Engineer: An arginine stands out on the strands of our target, an adhesin domain-containing protein from Thermococcaceae, where it meets both a tyrosine and a phenylalanine of a three-helix minibinder.

The target sequence is: MRFEGIEEVWMKLVDVDLKIAAWDRDYVELNPRSEKGIKVRVKDGRLSVDYKALWKLGKTIKRDRGLEPLELRVPFGVPVSVGIKRGEVTAEGVRFESLSVGECKTSLKGCIIGDLISAVSTLSGSVVVKEKASVMAIAGRVTLKVEELDGDIKAVSNMGILKLAIPIDSDASIKVEDNGGVVKLEGINPKDPILGDGRNTVTLRAEIGGILELSILEGDEDDI

The starting binder is: MTEAILILALGAVLYIARKYEEKGLSNEFYSKRTERNIELLLDFYNVTEDEAVKAFEEWMKERQ

Structure prediction before any mutation:
């Protein structure tokens, strides 16, 4: 399915194996295994995808069949907002305005993130922070490498484990707001937690039961 | 099971956010956008924010 003139994408998915990647073309391509059971709407430049037939029916036989494959290609820079209950997510180069997952396994590669919530889930990969990002691990595990820190990031671990790595050449000020959890800084002086000129704020909070680790990603080769 | 754990975990987050608001404390981590996204996750289970918070409050009472 091909869609032109799309300015944003919204998805609400249940029991889906989502593969999403950005590309250099100016249109969105959506490839479900079957066009039945998916609601697709376009209005005012918004593509909305809803795979609701399964979660409203509540059940039963289809849940025993495993995950429904869904592939999506979006133009680079088009904001994408996704909510998923029970699924797998593989994403490359996507700009997520919002990604909220429950009971999911998620893998990101070079994605620009806005709001990221991972609840009772495993999420890992590499991301870019352009303006403002919020990452919350709720009773789960999040492991993120920040490839490029060009904005502020707020990270919260609530009854979960959140590992965040930022590049050694970042311009970052680290702010720790301990609230009964454990925040661990590796490779940073906790008495002077500033990298470079410190213009981007990295704010870290671990609630009770939460573990949050910030480390410094020693870069690959800088020869390119 | 896993659903009950997720609902309680989301309820706990909302409970904490409401406690900050009640005390008039600044809370830059629990924005209205964050609350809407948590509500989206709860909606998958046909649970409201109030129901999730109440479930967590009852869970806490039973442990005392």
């Amino acid at each position: 399915m091909r869609f032109e003139g799309i300015e944003e994408v919204w998805m609400k998915l249940v029991d889906v194996d989502l593969k999403i990647a950005a590309w250099d073309r100016d249109y969105v391509e959506l490839n479900p295994r079957s066009e039945k059971g998916i609601k697709v709407r376009v209005k005012d430049g918004r593509l909305s995808v809803d795979y609701k037939a399964l979660w409203k029916l509540g059940k039963t036989i289809k849940r025993d069949r495993g995950l429904e494959p869904l592939e999506l290609r979006v133009p680079f820079g088009v904001p994408v907002s996704v909510g998923i209950k029970r699924g797998e997510v593989t994403a490359e180069g996507v700009r997520f305005e919002s990604l909220s997952v429950g009971e999911c396994k998620t893998s990101l590669k070079g994605c620009i993130i806005g709001d990221l919530i991972s609840a009772v889930s495993t999420l890992s990969g590499s991301v870019v922070v352009k303006e403002k990002a919020s990452v919350m691990a709720i009773a789960g595990r999040v492991t993120l490498k920040v490839e490029e820190l060009d904005g502020d990031i707020k990270a919260v671990s609530n009854m979960g484990i959140l590992k965040l790595a930022i590049p050694i050449d970042s311009d970052a000020s680290i702010k720790v707001e301990d609230n009964g959890g454990v925040v661990k800084l590796e490779g940073i002086n906790p008495k002077d937690p500033i990298l470079g000129d410190g213009r981007n704020t990295v704010t870290l909070r671990a609630e009770i039961g939460g573990i949050l680790e910030l480390s410094i990603l020693e870069g690959d080769e800088d020869d390119i | 099971m896993t659903e009950a754990i997720l609902i309680l975990a989301l309820g706990a987050v909302l409970y904490i956010a409401r406690k900050y608001e009640e005390k008039g404390l600044s809370n830059e981590f629990y924005s209205k956008r964050t609350e809407r996204n948590i509500e989206l996750l709860l909606d998958f289970y046909n649970v409201t924010e109030d129901e999730a918070v109440k479930a967590f409050e009852e869970w806490m009472k039973e442990r005392q």

Analyst: That is target Arg205. Every structure and binding outcome here is a computed prediction, with no experimental measurement behind it. Each mutant is built on and compared with the reference, the best design so far.

Engineer: Should I expect Asp43Lys with Asn46Thr to boost binding?

Analyst: No, expect a steep decline. In the reference, binder Asp43 on helix 2 forms a salt bridge with target Lys12, while binder loop residue Asn46 has no lasting partner. The mutant cannot be placed reliably, possibly because lysine facing lysine turns attraction into repulsion.

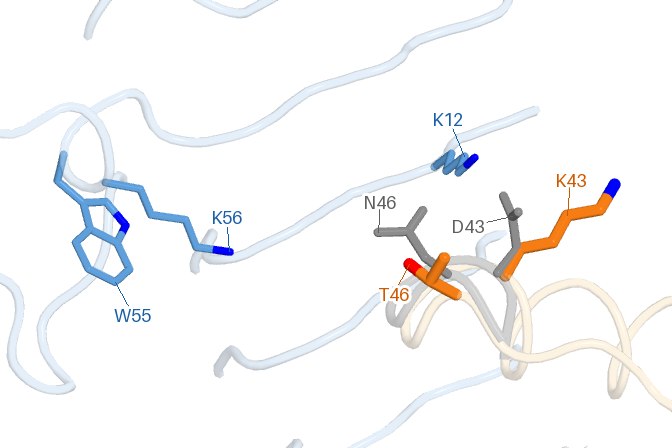
Asp43Lys and Asn46Thr near target Lys12, Trp55 and Lys56, with old side chains gray, new ones orange and target residues blue. Dashes in these pictures mark polar contacts in a single prediction; the text goes by what most predictions agree on, which may be fewer bonds.

Engineer: Is combining Glu3Tyr, Leu6His, Phe29Tyr and Thr34Val deleterious to binding?

Analyst: Yes, it is predicted to be severely deleterious, with no dependable binding position. Binder Leu6 originally rests against target Gly102, Ala119 and Val120, and the loop's Phe29 against a patch including target Val156 and Arg205. Histidine and tyrosine may bury polar groups there. Binder Thr34 also meets target Met136, and Glu3 grazes target Lys85, so the cause stays open.

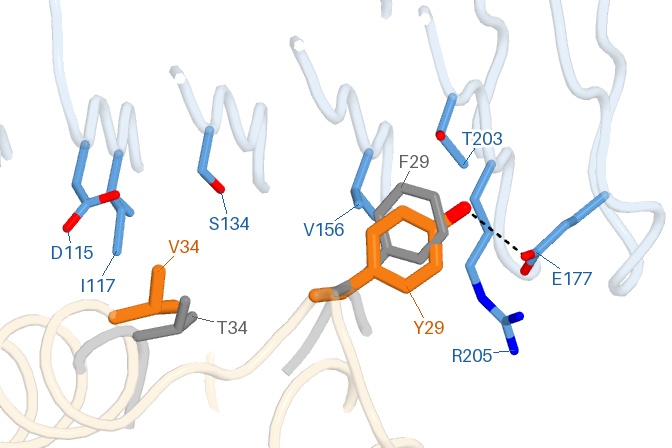
Phe29Tyr and Thr34Val with target Asp115, Ile117, Val156 and Arg205.

Engineer: If the Thr2Ile, Tyr20Arg, Asn27Asp, Glu28Pro mutant were made, would it lose grip?

Analyst: No, its modelled grip tightens, and it becomes the reference. In the binder's loop, Asp27 gains a salt bridge to target Arg205. Pro28 gives up a salt bridge to target Lys154 but keeps the backbone hydrogen bond, and removes a negative charge near target Glu177. These changes may outweigh binder Arg20 losing tyrosine's hydrogen bonds to target Asn179 and Arg205 and bringing a like charge near the latter. Binder Ile2 still touches target Glu103.

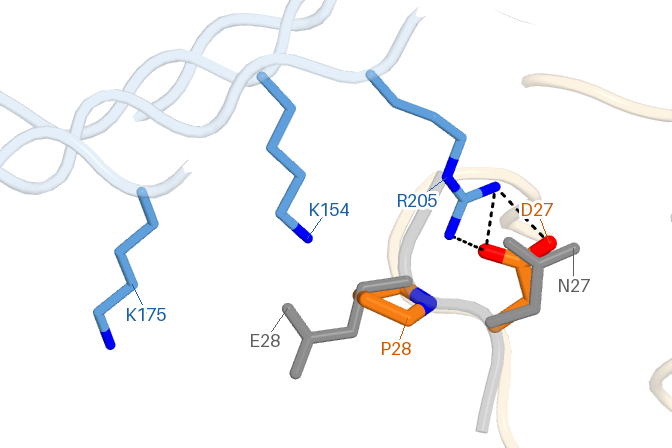
Glu28Pro and Asn27Asp beside target Lys154, Lys175 and Arg205.

Engineer: Is the Leu6Val, Arg33Lys mutant going to bind worse?

Analyst: No, better by prediction, and both substitutions carry forward. The binder's smaller Val6 keeps target Val120 and trades Gly102 and Ala119 for Glu103. On helix 2, Lys33 retains the salt bridge to target Glu97 but not to Asp115, which now hydrogen-bonds with binder Thr34. Binder Glu3 gains salt bridges to target Lys85 and Arg86, suggesting that shorter side chains let the helices settle differently.

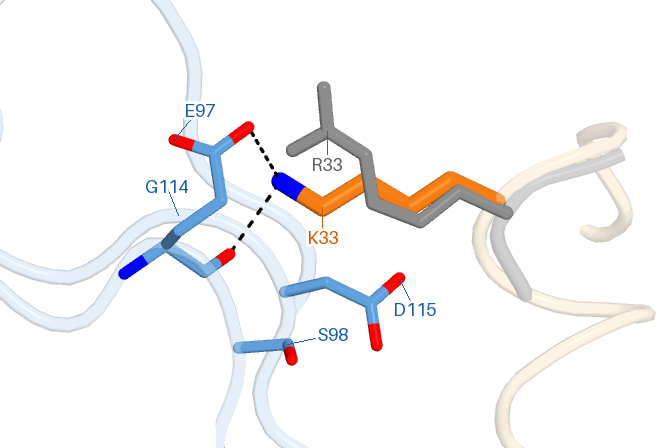
Arg33Lys beside target Glu97, Ser98 and Asp115.

Engineer: Should I expect a boost from Leu10Ile, Phe29Met, Asp43Glu and Tyr45Phe?

Analyst: No, expect a large decline. Without the hydroxyl, binder Phe45 loses the hydrogen bond to target Glu103. Yet binder Ile10, Met29 and Glu43 keep their predecessors' partners, so the contacts hardly explain the size of the drop. Flexible methionine may fill the patch around target Val156 less well than a flat ring.

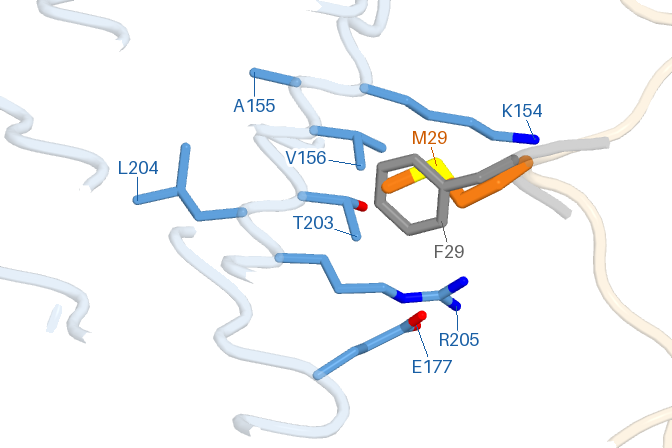
Phe29Met against target Lys154, Val156, Thr203 and Arg205.

Engineer: Is Leu8Ile with Ala12Ser deleterious to binding?

Analyst: No, the pair is computed to be advantageous and joins the reference. On helix 1, binder Ala12 leans on target Met159, whereas serine's hydroxyl hydrogen-bonds to target Asn158. Binder Ile8 just brushes Met159, where leucine has no stable contact. Binder Ala9 and Ile16 also gain packing against target Ile138 and Ile208 respectively, so the whole helix may sit better.

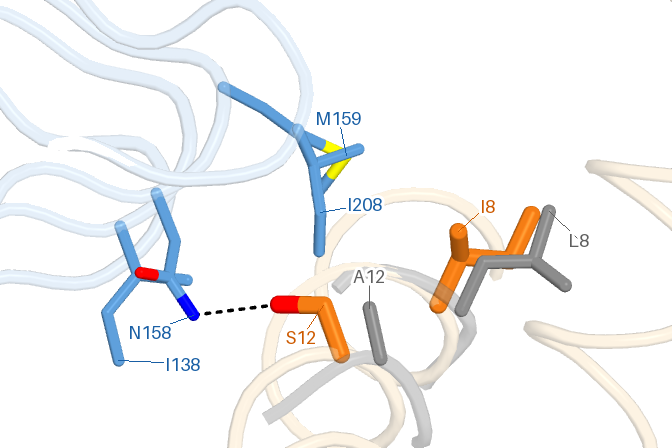
Ala12Ser and Leu8Ile near target Ile138, Asn158, Met159 and Ile208.

Engineer: Would a mutant with Val13Leu, Thr34Ile, Leu41Pro and Phe44Pro lose grip?

Analyst: Yes, its predicted grip loosens drastically, and no credible complex emerges. In the reference, binder Leu41 covers target Ser100, Val101 and Ile117, while Phe44 lies over target Lys12, Val14 and Gly83 through Lys85. Prolines lack the backbone hydrogen a helix needs and probably disrupt helix 2. The other substitutions add bulk near target Met136 and remove the hydroxyl bonded to target Asp115.

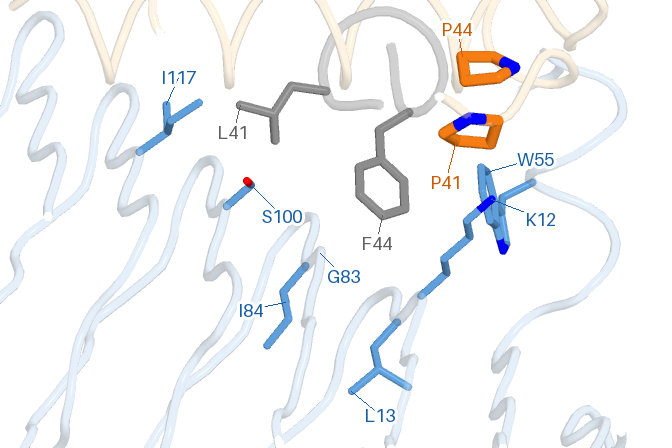
Phe44Pro and Leu41Pro laid onto the reference pose, near target Lys12, Ile84, Ser100 and Ile117.

Engineer: Is the Phe29Asp, Ile38Val, Leu41Ala, Phe56Leu mutant going to bind worse?

Analyst: Yes, far worse in the prediction, with no trustworthy placement. Aspartate replaces the binder's loop ring with a charge. The rest trim binder Ile38 and Leu41, which touch target Ile117, and helix 3's Phe56, which touches target Ile208. Lost nonpolar packing is a plausible cause.

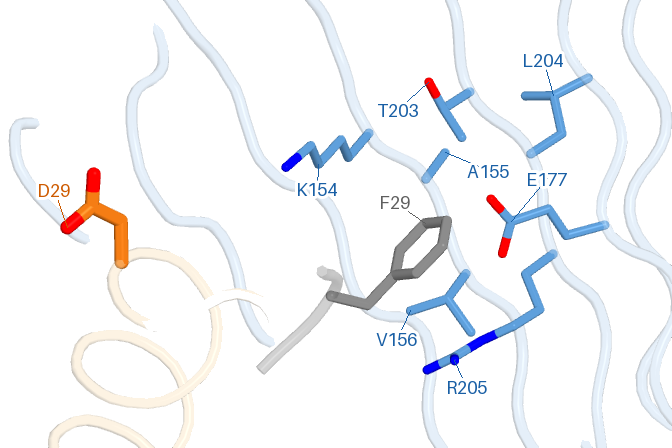
Phe29Asp laid onto the reference pose, among target Lys154, Val156, Glu177 and Arg205.

Engineer: Should I expect Asp27Gln, Pro28Leu, Asn37Gln and Phe44Trp to boost binding?

Analyst: No, expect a sharp fall. Neutral Gln27 loses the binder's salt bridge to target Arg205, though Leu28 keeps the backbone bond to target Lys154. Bulkier Trp44 leaves target Lys12 and Val14 for Ser100, and binder Glu3 loses its salt bridges. Binder Gln37 adds hydrogen bonds to target Ser98, Leu99 and Ser100, so extra contacts need not mean a better design.

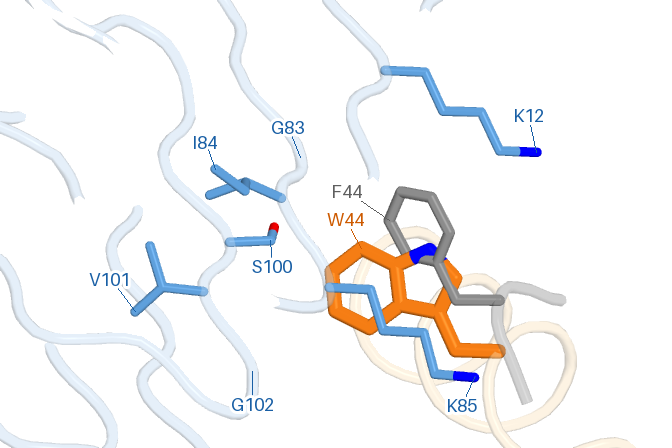
Phe44Trp with target Lys12, Gly83, Ile84, Lys85 and Ser100.

Engineer: Is Asp27Gln deleterious when paired with Asn46Trp?

Analyst: Yes, that pair is predicted to be deleterious. Binder Trp46 reaches target Trp55 from a previously unengaged position, but Gln27 again forfeits the bridge to target Arg205, and binder Pro28 loses its bond to target Lys154. The new aromatic contact apparently cannot make up for a looser loop around binder Phe29.

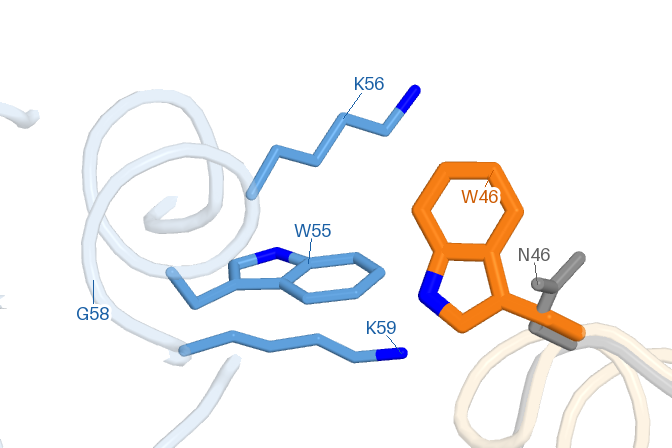
Asn46Trp beside target Trp55, Lys56 and Lys59.

Engineer: If the Phe29Asp, Asn46Gln mutant were made, would it lose grip?

Analyst: Yes, its grip is expected to loosen greatly. Binder Asp29 abandons the ring's patch, target Lys154 through Val156 and Thr203 through Arg205, for a salt bridge with target Lys132. Binder Asp27 loses its bridge too. Binder position 46 stays unengaged, so losing the ring is the likelier cause.

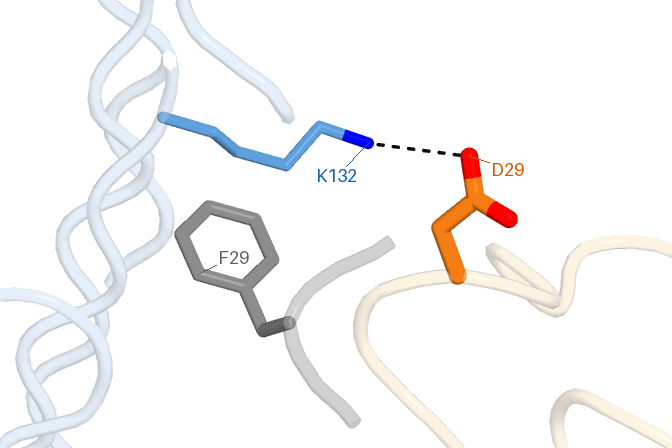
Phe29Asp near target Lys132, with the old binder laid onto the new pose.

Engineer: Is the Ile2Val, Arg20Ala mutant going to bind worse?

Analyst: No, about equally by prediction, so the reference stands. Binder Val2 touches target Glu103 just as isoleucine does. Binder Ala20 removes a positive charge near target Arg205 and makes no lasting contact, which suggests the binder's arginine matters little overall.

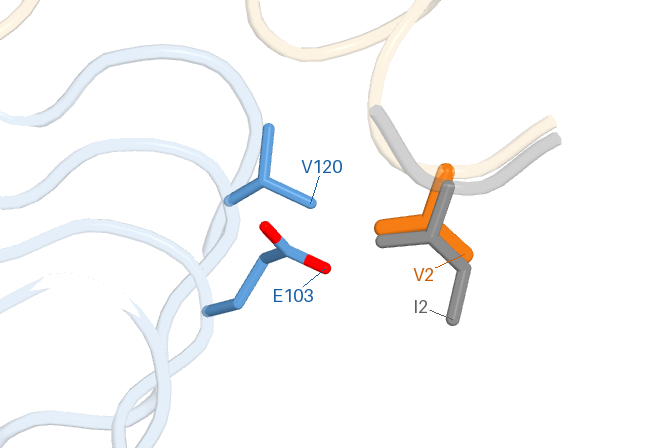
Ile2Val beside target Glu103 and Val120.

Engineer: Should I expect a boost from Lys33Leu, Thr34Phe, Tyr45Leu and Phe56Gln?

Analyst: No, expect a major decline, with no reliable bound arrangement. The new helix 2 side chains cannot supply the salt bridge to target Glu97 or the hydrogen bonds to target Asp115 and Glu103. Meanwhile, polar glutamine replaces the binder ring resting on target Ile208. Polarity seems mismatched in both directions.

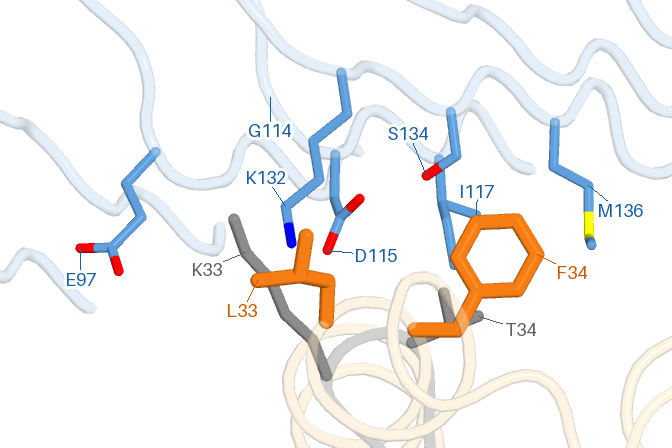
Lys33Leu and Thr34Phe with target Glu97, Asp115, Ile117 and Met136.

Engineer: Is Val13Met with Asp43Met deleterious?

Analyst: Yes, strongly so in the prediction. Binder Met13 keeps valine's partners, target Met136 and Ile138, and adds Asn158, but binder Ala9 and Ile16 lose packing on target Ile138 and Ile208. The longer chain may prop helix 1 away. Binder Asp43 has no stable partner in this reference, and Met43 only grazes target Lys12.

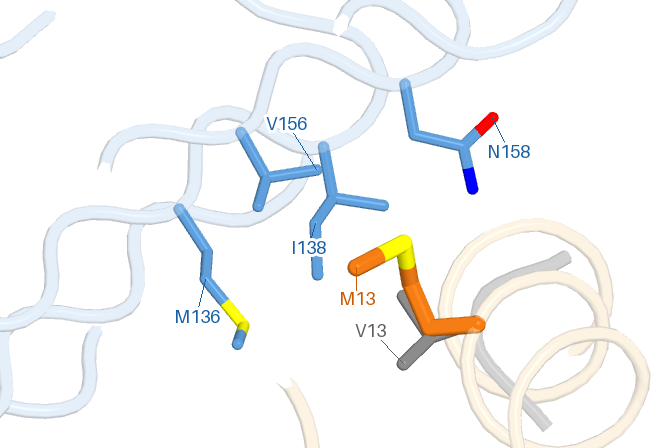
Val13Met against target Met136, Ile138, Val156 and Asn158.

Engineer: Would a Val6Ile, Asp43Asn mutant lose grip?

Analyst: Yes, its computed grip loosens. Binder Ile6 keeps valine's contacts with target Glu103 and Val120, and position 43 stays unengaged. Binder Glu3 loses its bridge to target Arg86, perhaps through added bulk nearby, but the contacts explain little else.

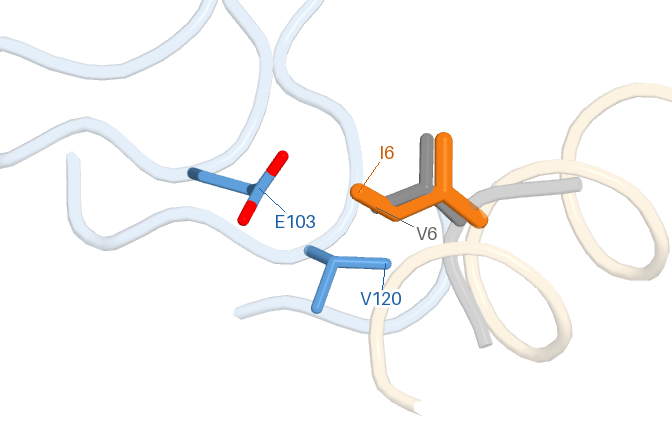
Val6Ile beside target Glu103 and Val120.

Engineer: Is the Val13Ile, Phe44Val mutant going to bind worse?

Analyst: Yes, it is predicted to bind worse. The binder's smaller Val44 keeps much of the ring's patch but loses target Val14 and the backbone hydrogen bond to target Lys85. Binder Ile13 trades target Ile138 for Asn158, and binder Ala9 also slips off Ile138. Either size change could be responsible.

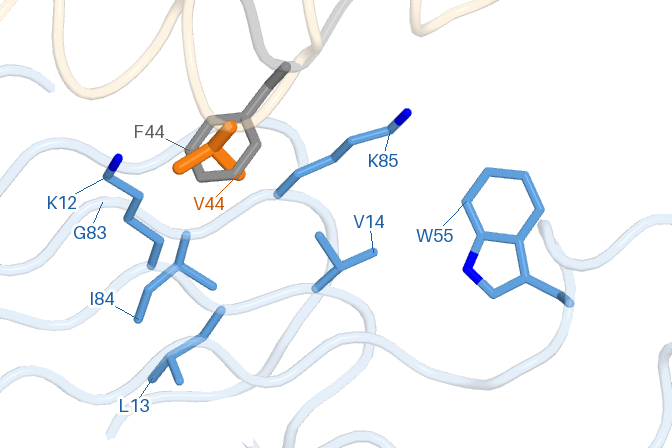
Phe44Val with target Lys12, Val14, Ile84 and Lys85.

Engineer: Which design is best overall?

Analyst: The reference carrying Thr2Ile, Leu6Val, Leu8Ile, Ala12Ser, Tyr20Arg, Asn27Asp, Glu28Pro and Arg33Lys. It is predicted to bind far better than the start, with a confidently modelled interface.

Its sequence is: MIEAIVIIALGSVLYIARKREEKGLSDPFYSKKTERNIELLLDFYNVTEDEAVKAFEEWMKERQ

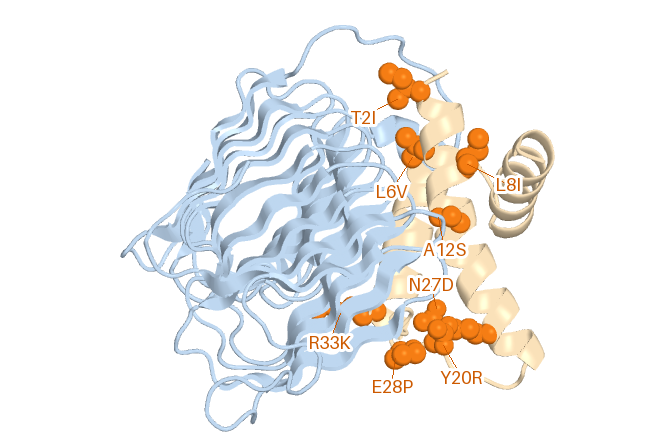
The whole final complex, with the target pale blue, the binder pale orange and side chains that differ from the start as orange spheres.

Engineer: What does this target want from a binder?

Analyst: Substitutions come in groups here, so single-position preferences are inferences. The predictions favor phenylalanines at binder positions 29 and 44, lying across the target's strands, supported by nonpolar Ile38, Leu41 and Phe56. Along helix 1 they favor compact side chains: valines at 6 and 13, and serine at 12 facing target Asn158. Binder positions 2 and 20 seem more tolerant.

Around that packing, they favor matched polar partners: binder Glu3 with target Lys85 and Arg86, binder Asp27, next to Pro28, with target Arg205, binder Lys33 with target Glu97, and the hydroxyls of binder Thr34 and Tyr45 with target Asp115 and Glu103. They disfavor designs that replace either main phenylalanine, enlarge position 6 or 13, put prolines in helix 2, strip those polar partners or set a positive charge against target Lys12.